# Design review: an antibody Fv against bacterial acyl carrier protein

The target is bacterial acyl carrier protein: MSVEDKVKKIIAEKLGVEIDKVVPEASFVDDLGADSLDLVELIMSMEEEFETDISDEVAEKLLTVKDVIDYINSH

The starting Fv, numbered sequentially along each chain: VH: QVQLVQSGAEVKKPGASVKVSCKASGYTFTKYPIHWVRQAPGQGLEWMGYIAHYPHLNEYNQKFKDRVTMTRDTSTSTVYMELSSLRSEDTAVYYCARYSDKESSIDYWGQGTLVTVSS VL: DVVMTQSPLSLPVTLGQPASISCRSSQSLVGRTGNTLLHWFQQRPGQSPRRLIYKVSNRASGVPDRFSGSGSGTDFTLKISRVEAEDVGVYYCSQTVSSRPTFGGGTKVEIK

All structures and binding outcomes here come from prediction, and none has been measured.

## VH L57F

Given VH L57F, the model expects much weaker binding than for the starting design. VH L57, in CDR-H2, rests against target S36, L39 and V40. With phenylalanine there, no reliable complex is predicted, perhaps because the rigid ring is too large for a space that leucine fits. Leucine stays.

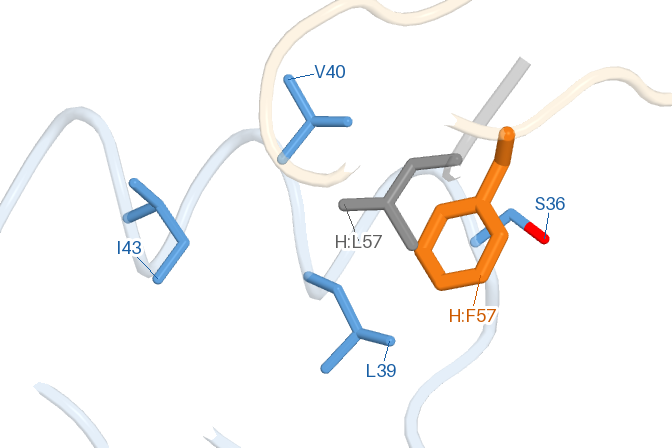
VH L57F is shown with the old side chain in gray, the new one in orange, and target S36, L39, V40 and I43 in blue. Here and below, any dashes link polar atoms that lie close in one sampled model; only those that persist from model to model count as bonds in the text.

## VH D101L

The VH D101L variant is predicted to bind more strongly than the starting design. In CDR-H3, the aspartate forms a salt bridge with target K14 but also lies against target E41, another acid. Leucine gives up the salt bridge and still touches E41. Elsewhere, VH Y54 gains contact with target M44, and VH Y50 loses its hydrogen bond to the target L37 backbone.

Removing a negative charge beside E41 plausibly outweighs these losses. The edit is carried forward.

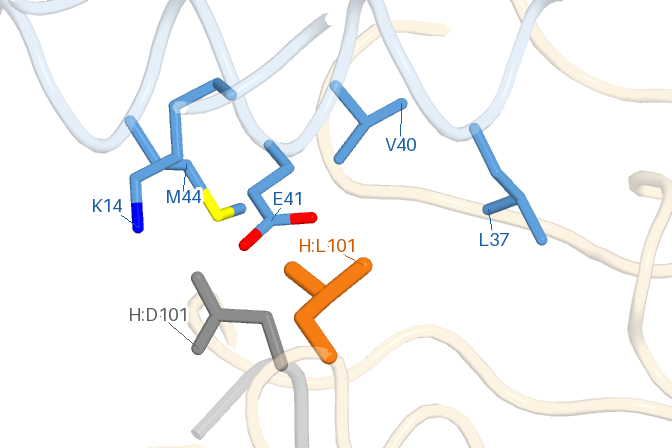
VH D101L is shown with target K14, L37, V40, E41 and M44.

## VH Y54G

With VH Y54G, predicted binding deteriorates sharply against the best design so far. This CDR-H2 tyrosine covers target V40, I43, M44 and A59 and hydrogen bonds to E47. Glycine offers only a backbone hydrogen bond to target D56, and the neighboring VH P55, H56 and L57 all lose contacts. New hydrogen bonds elsewhere apparently cannot replace a ring lying on a hydrophobic patch. The edit is dropped.

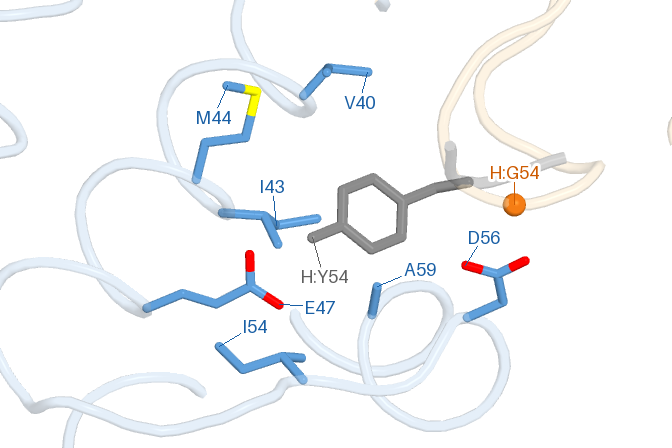
VH Y54G is shown with target V40, I43, M44, E47, D56 and A59.

## VH P33D and VL S99I

Given VH P33D and VL S99I together, the model expects greatly diminished binding. VH P33 in CDR-H1 and VL S99 in CDR-L3 both touch target L37, and the serine's backbone hydrogen bonds to target D35. The variant cannot be placed on the target with confidence. A charge beside L37 may be costly, or the branched isoleucine may crowd the site, but the effects cannot be separated. Neither edit is kept.

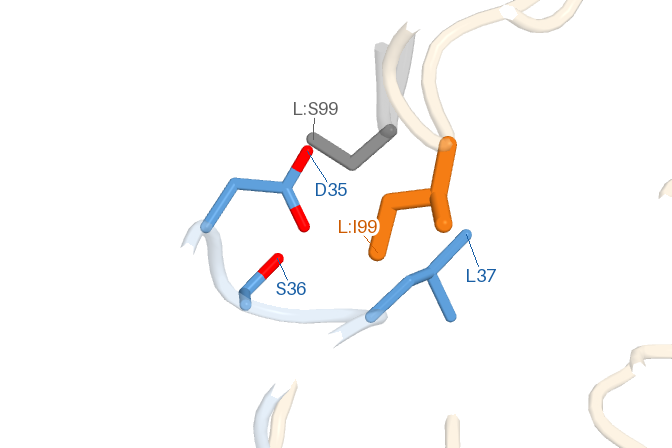
VL S99I, laid onto the earlier design's pose, is shown with target D35, S36 and L37.

## VH Y54N and VL T33N

The variant carrying VH Y54N and VL T33N is predicted to bind far less strongly than the best design so far. It removes the ring from the patch around target I43 and replaces a CDR-L1 threonine that only grazes target E13, K14 and G16. No dependable pose emerges. The tyrosine has more contacts to lose and is the likelier cause, though this pair alone cannot show it. Both edits are discarded.

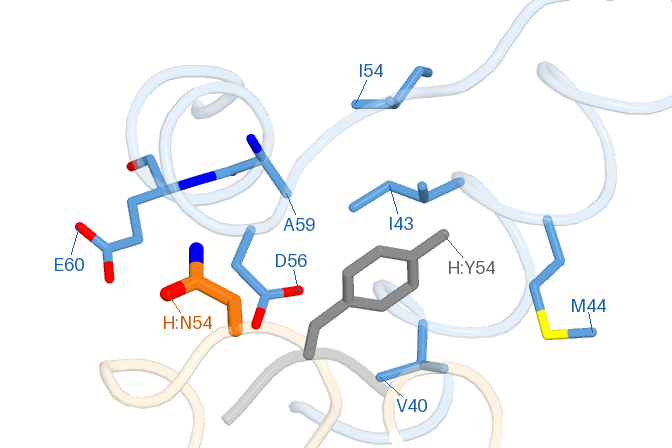
VH Y54N is shown with target V40, I43, M44, D56, A59 and E60.

## VH Y54N and VH L101V

With VH Y54N and VH L101V, modelled binding falls far below the best design so far. Asparagine leaves the tyrosine's hydrophobic patch and touches target E60 instead. Valine keeps the leucine's contact with target E41 and adds V40 and M44, while VH A52, VH H56 and VL S99 lose packing. The missing ring is again a plausible cause, and valine's own effect is unresolved. Neither edit is kept.

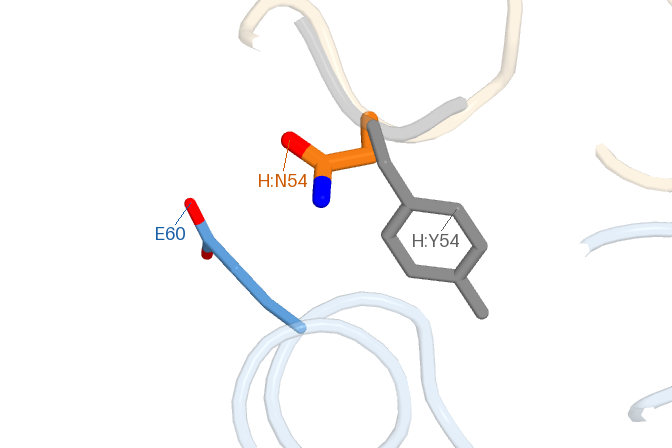
VH Y54N is shown beside target E60, with the old binder laid onto the new pose.

## VH L57A

Given VH L57A, the model expects much weaker binding. Leucine reaches target S36, L39 and V40, whereas alanine merely brushes S36. VH Y50 also loses its hydrogen bond to that serine. Taken with the phenylalanine result, this suggests a site with a narrow size preference, which alanine underfills and a ring overfills. Leucine stays.

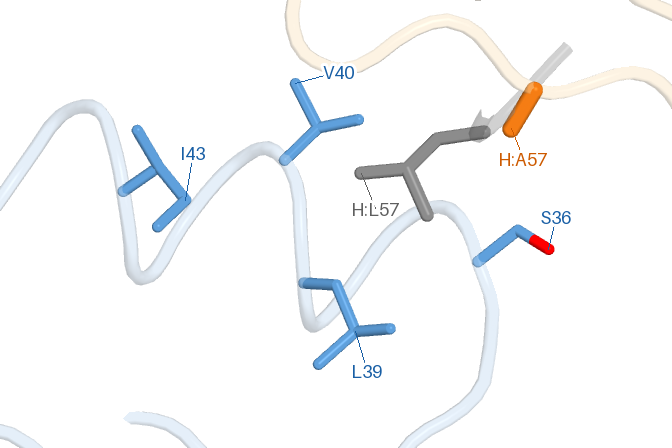
VH L57A is shown with target S36, L39, V40 and I43.

## VL T33Q

The VL T33Q variant is predicted to bind more strongly than the best design so far. Where threonine hardly reaches the target, glutamine lies against target K14 and hydrogen bonds to its backbone and to E41. The longer side chain probably brings a neutral amide within reach of both, engaging E41 without charge repulsion. The edit is carried forward alongside VH D101L.

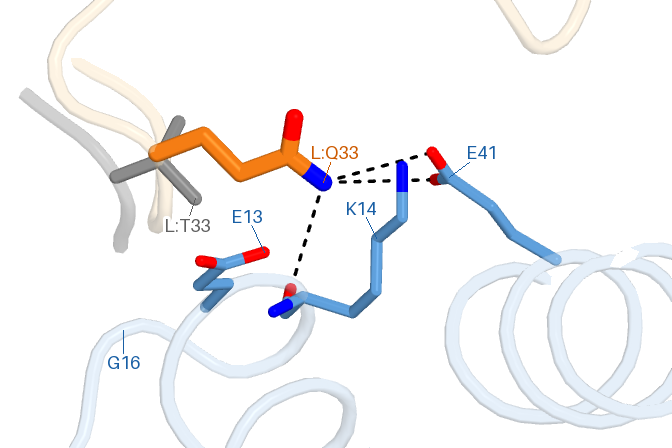
VL T33Q is shown with target E13, K14, G16 and E41.

## VH Y54N

With VH Y54N alone, computed binding drops steeply from the best design so far. The tyrosine's hydrophobic contacts and its hydrogen bond to target E47 give way to glancing contact with target D56, A59 and E60. This isolates the edit and shows it could account for both earlier pairs that contain it. A small polar side chain seems unable to stand in for the ring, and the edit is dropped.

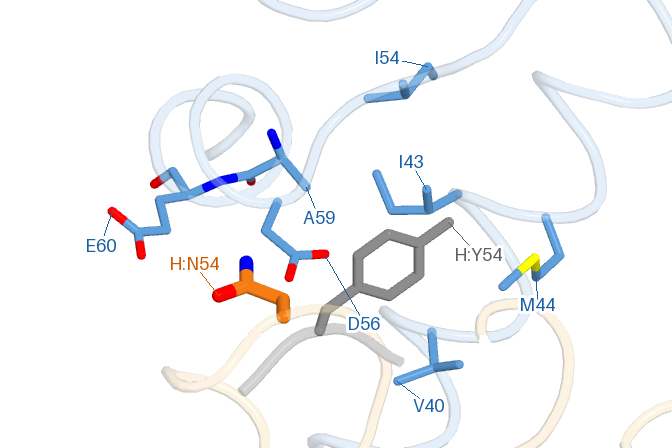
VH Y54N is shown with target V40, I43, M44, I54, D56, A59 and E60.

## VH P33R

Given VH P33R, the model expects greatly diminished binding. Proline sits against target L37, and the arginine variant yields no trustworthy complex to inspect. A long, charged side chain may suit this nonpolar spot poorly, or the loop may depend on proline for its shape. Either reading also fits the earlier pair containing VH P33D. Proline stays.

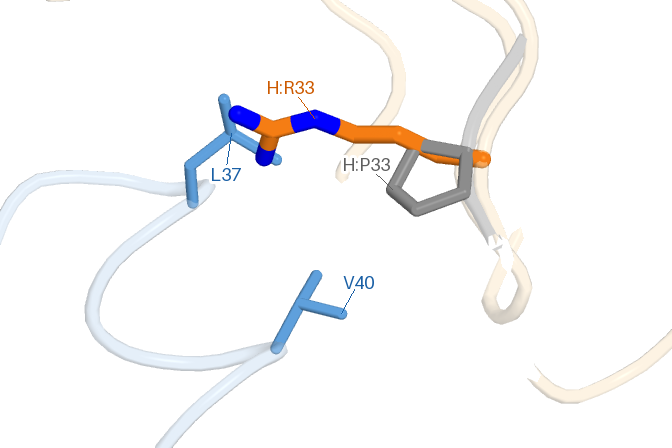
VH P33R, laid onto the earlier design's pose, is shown with target L37 and V40.

## VL S99R

The VL S99R variant is predicted to bind far less strongly than the best design so far. Arginine forms a salt bridge with target D35, but loses the serine's backbone hydrogen bond to that residue and its contact with target L37. VH P33 also comes away from L37. A close fit here appears to matter more than an added charge pair, so serine stays.

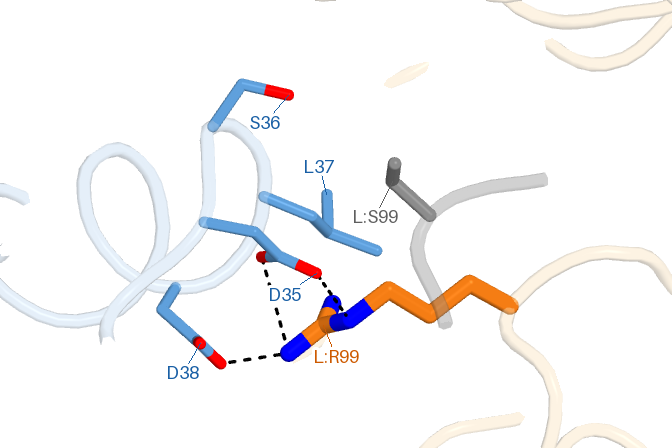
VL S99R is shown with target D35, S36, L37 and D38.

## VH Y54L and VH P55L

With VH Y54L and VH P55L, predicted binding deteriorates greatly against the best design so far. VH L54 keeps target V40 and I43 but loses the tyrosine's contacts with M44, E47 and A59. VH L55 trades the proline's contact with target D56 for L39, V40 and A59, while VH H56 loses A59 and E60. Hydrophobicity alone seems insufficient, although the lost ring and a possibly reshaped loop cannot be told apart. Both edits are discarded.

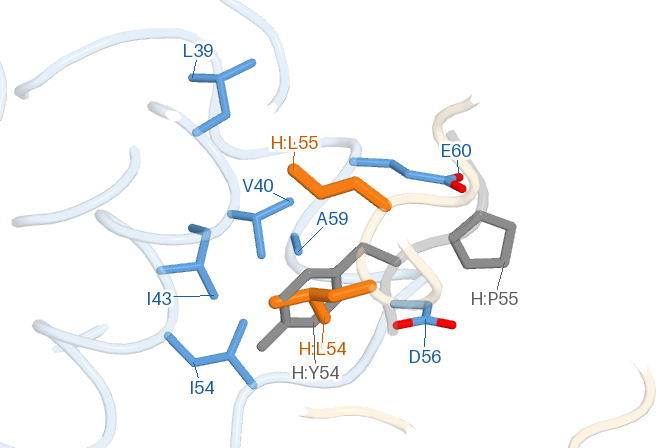
VH Y54L and VH P55L are shown with target L39, V40, I43, D56, A59 and E60.

## VH K31F

Given VH K31F, the model expects diminished binding. The CDR-H1 lysine only skims target M44. Phenylalanine settles against it, but VH Y54 loses its own M44 contact. The new ring may simply displace a useful interaction, though the contacts do not fully explain the decline. Lysine stays.

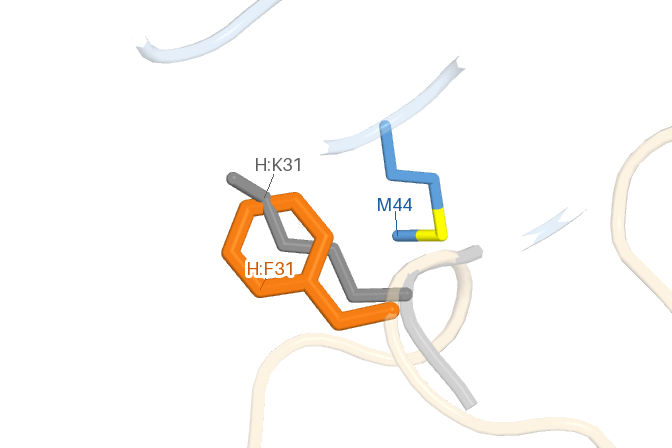
VH K31F is shown with target M44.

## VH K31R and VH L101T

The variant carrying VH K31R and VH L101T is predicted to bind less strongly than the best design so far. Arginine adds a salt bridge to target E47, and threonine touches target E41 and M44 where leucine touches V40 and E41. VH Y54 loses target V40 and M44, and VL S99 loses its hydrogen bond to target D35. These losses may outweigh the salt bridge, but neither edit can be singled out. Both are dropped.

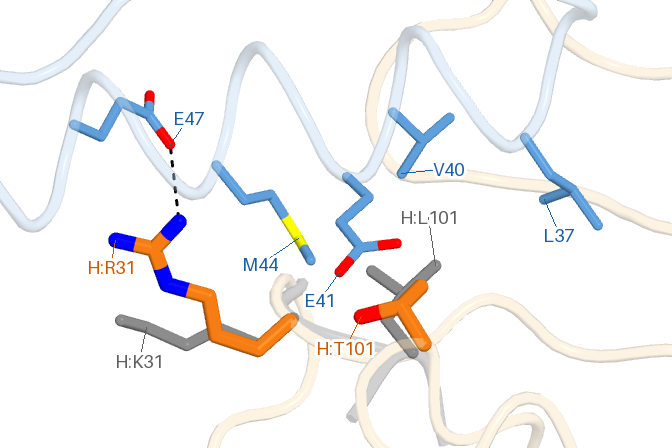
VH K31R and VH L101T are shown with target L37, V40, E41, M44 and E47.

## VH H53K and VH Y54W

With VH H53K and VH Y54W, predicted binding improves over the best design so far. The histidine makes only marginal contact with target M44 and D56, whereas lysine lies along M44 and forms salt bridges with target E47 and D53. Tryptophan retains the tyrosine's hydrophobic contacts, adds packing against target E47 and D56, and hydrogen bonds to the target I54 backbone instead of E47.

VH L101 gains target L37 and M44, while VH P33 loses L37 and VH P55 loses D56. A broader ring and a positive charge near acidic residues both make chemical sense, but the gain belongs to the pair. Both edits are kept.

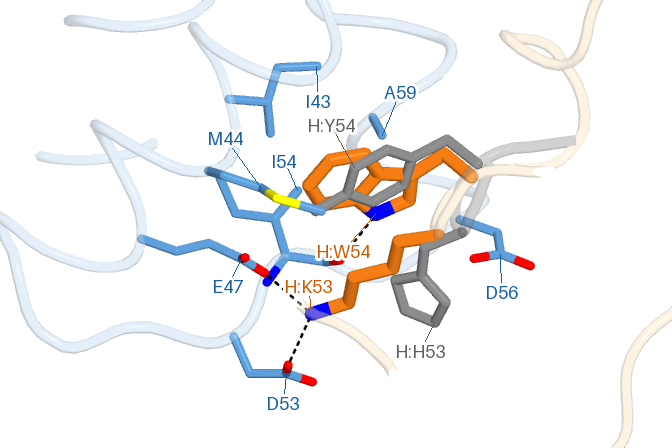
VH H53K and VH Y54W are shown with target I43, M44, E47, D53, I54, D56 and A59.

## The resulting design

The best design overall combines VH H53K, VH Y54W, VH D101L and VL T33Q, and is predicted to bind far more strongly than the starting Fv.

Its sequence: VH: QVQLVQSGAEVKKPGASVKVSCKASGYTFTKYPIHWVRQAPGQGLEWMGYIAKWPHLNEYNQKFKDRVTMTRDTSTSTVYMELSSLRSEDTAVYYCARYSLKESSIDYWGQGTLVTVSS VL: DVVMTQSPLSLPVTLGQPASISCRSSQSLVGRQGNTLLHWFQQRPGQSPRRLIYKVSNRASGVPDRFSGSGSGTDFTLKISRVEAEDVGVYYCSQTVSSRPTFGGGTKVEIK

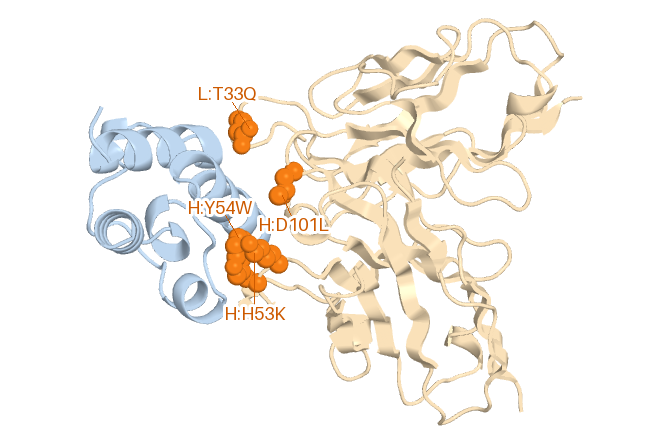
The whole final complex is shown with the target in pale blue, the binder in pale orange, and the side chains that differ from the start as orange spheres.

## What this target wants from a binder

The predictions favor a large aromatic residue at VH 54, covering target V40, I43, M44 and A59. Tryptophan there, paired with VH K53 facing target E47 and D53, fares best. At VH 57, leucine suits target S36, L39 and V40 much better than alanine or phenylalanine. Near target E41, the predictions favor uncharged side chains: leucine at VH 101 and glutamine at VL 33.

Around target D35 to D38, they favor keeping the compact VH P33 and VL S99. VH Y50, VH E59, VH Y99 and VL R32 also contact this stretch, though no variant tests them.

The predictions argue against shrinking VH 54, resizing VH 57, putting an acid at VH 101, or placing bulky or charged residues at VH 33 and VL 99. Although the target surface is acidic, a new salt bridge is no guarantee of better predicted binding, and variants that gain one while VH 54 loses hydrophobic contacts fare worse.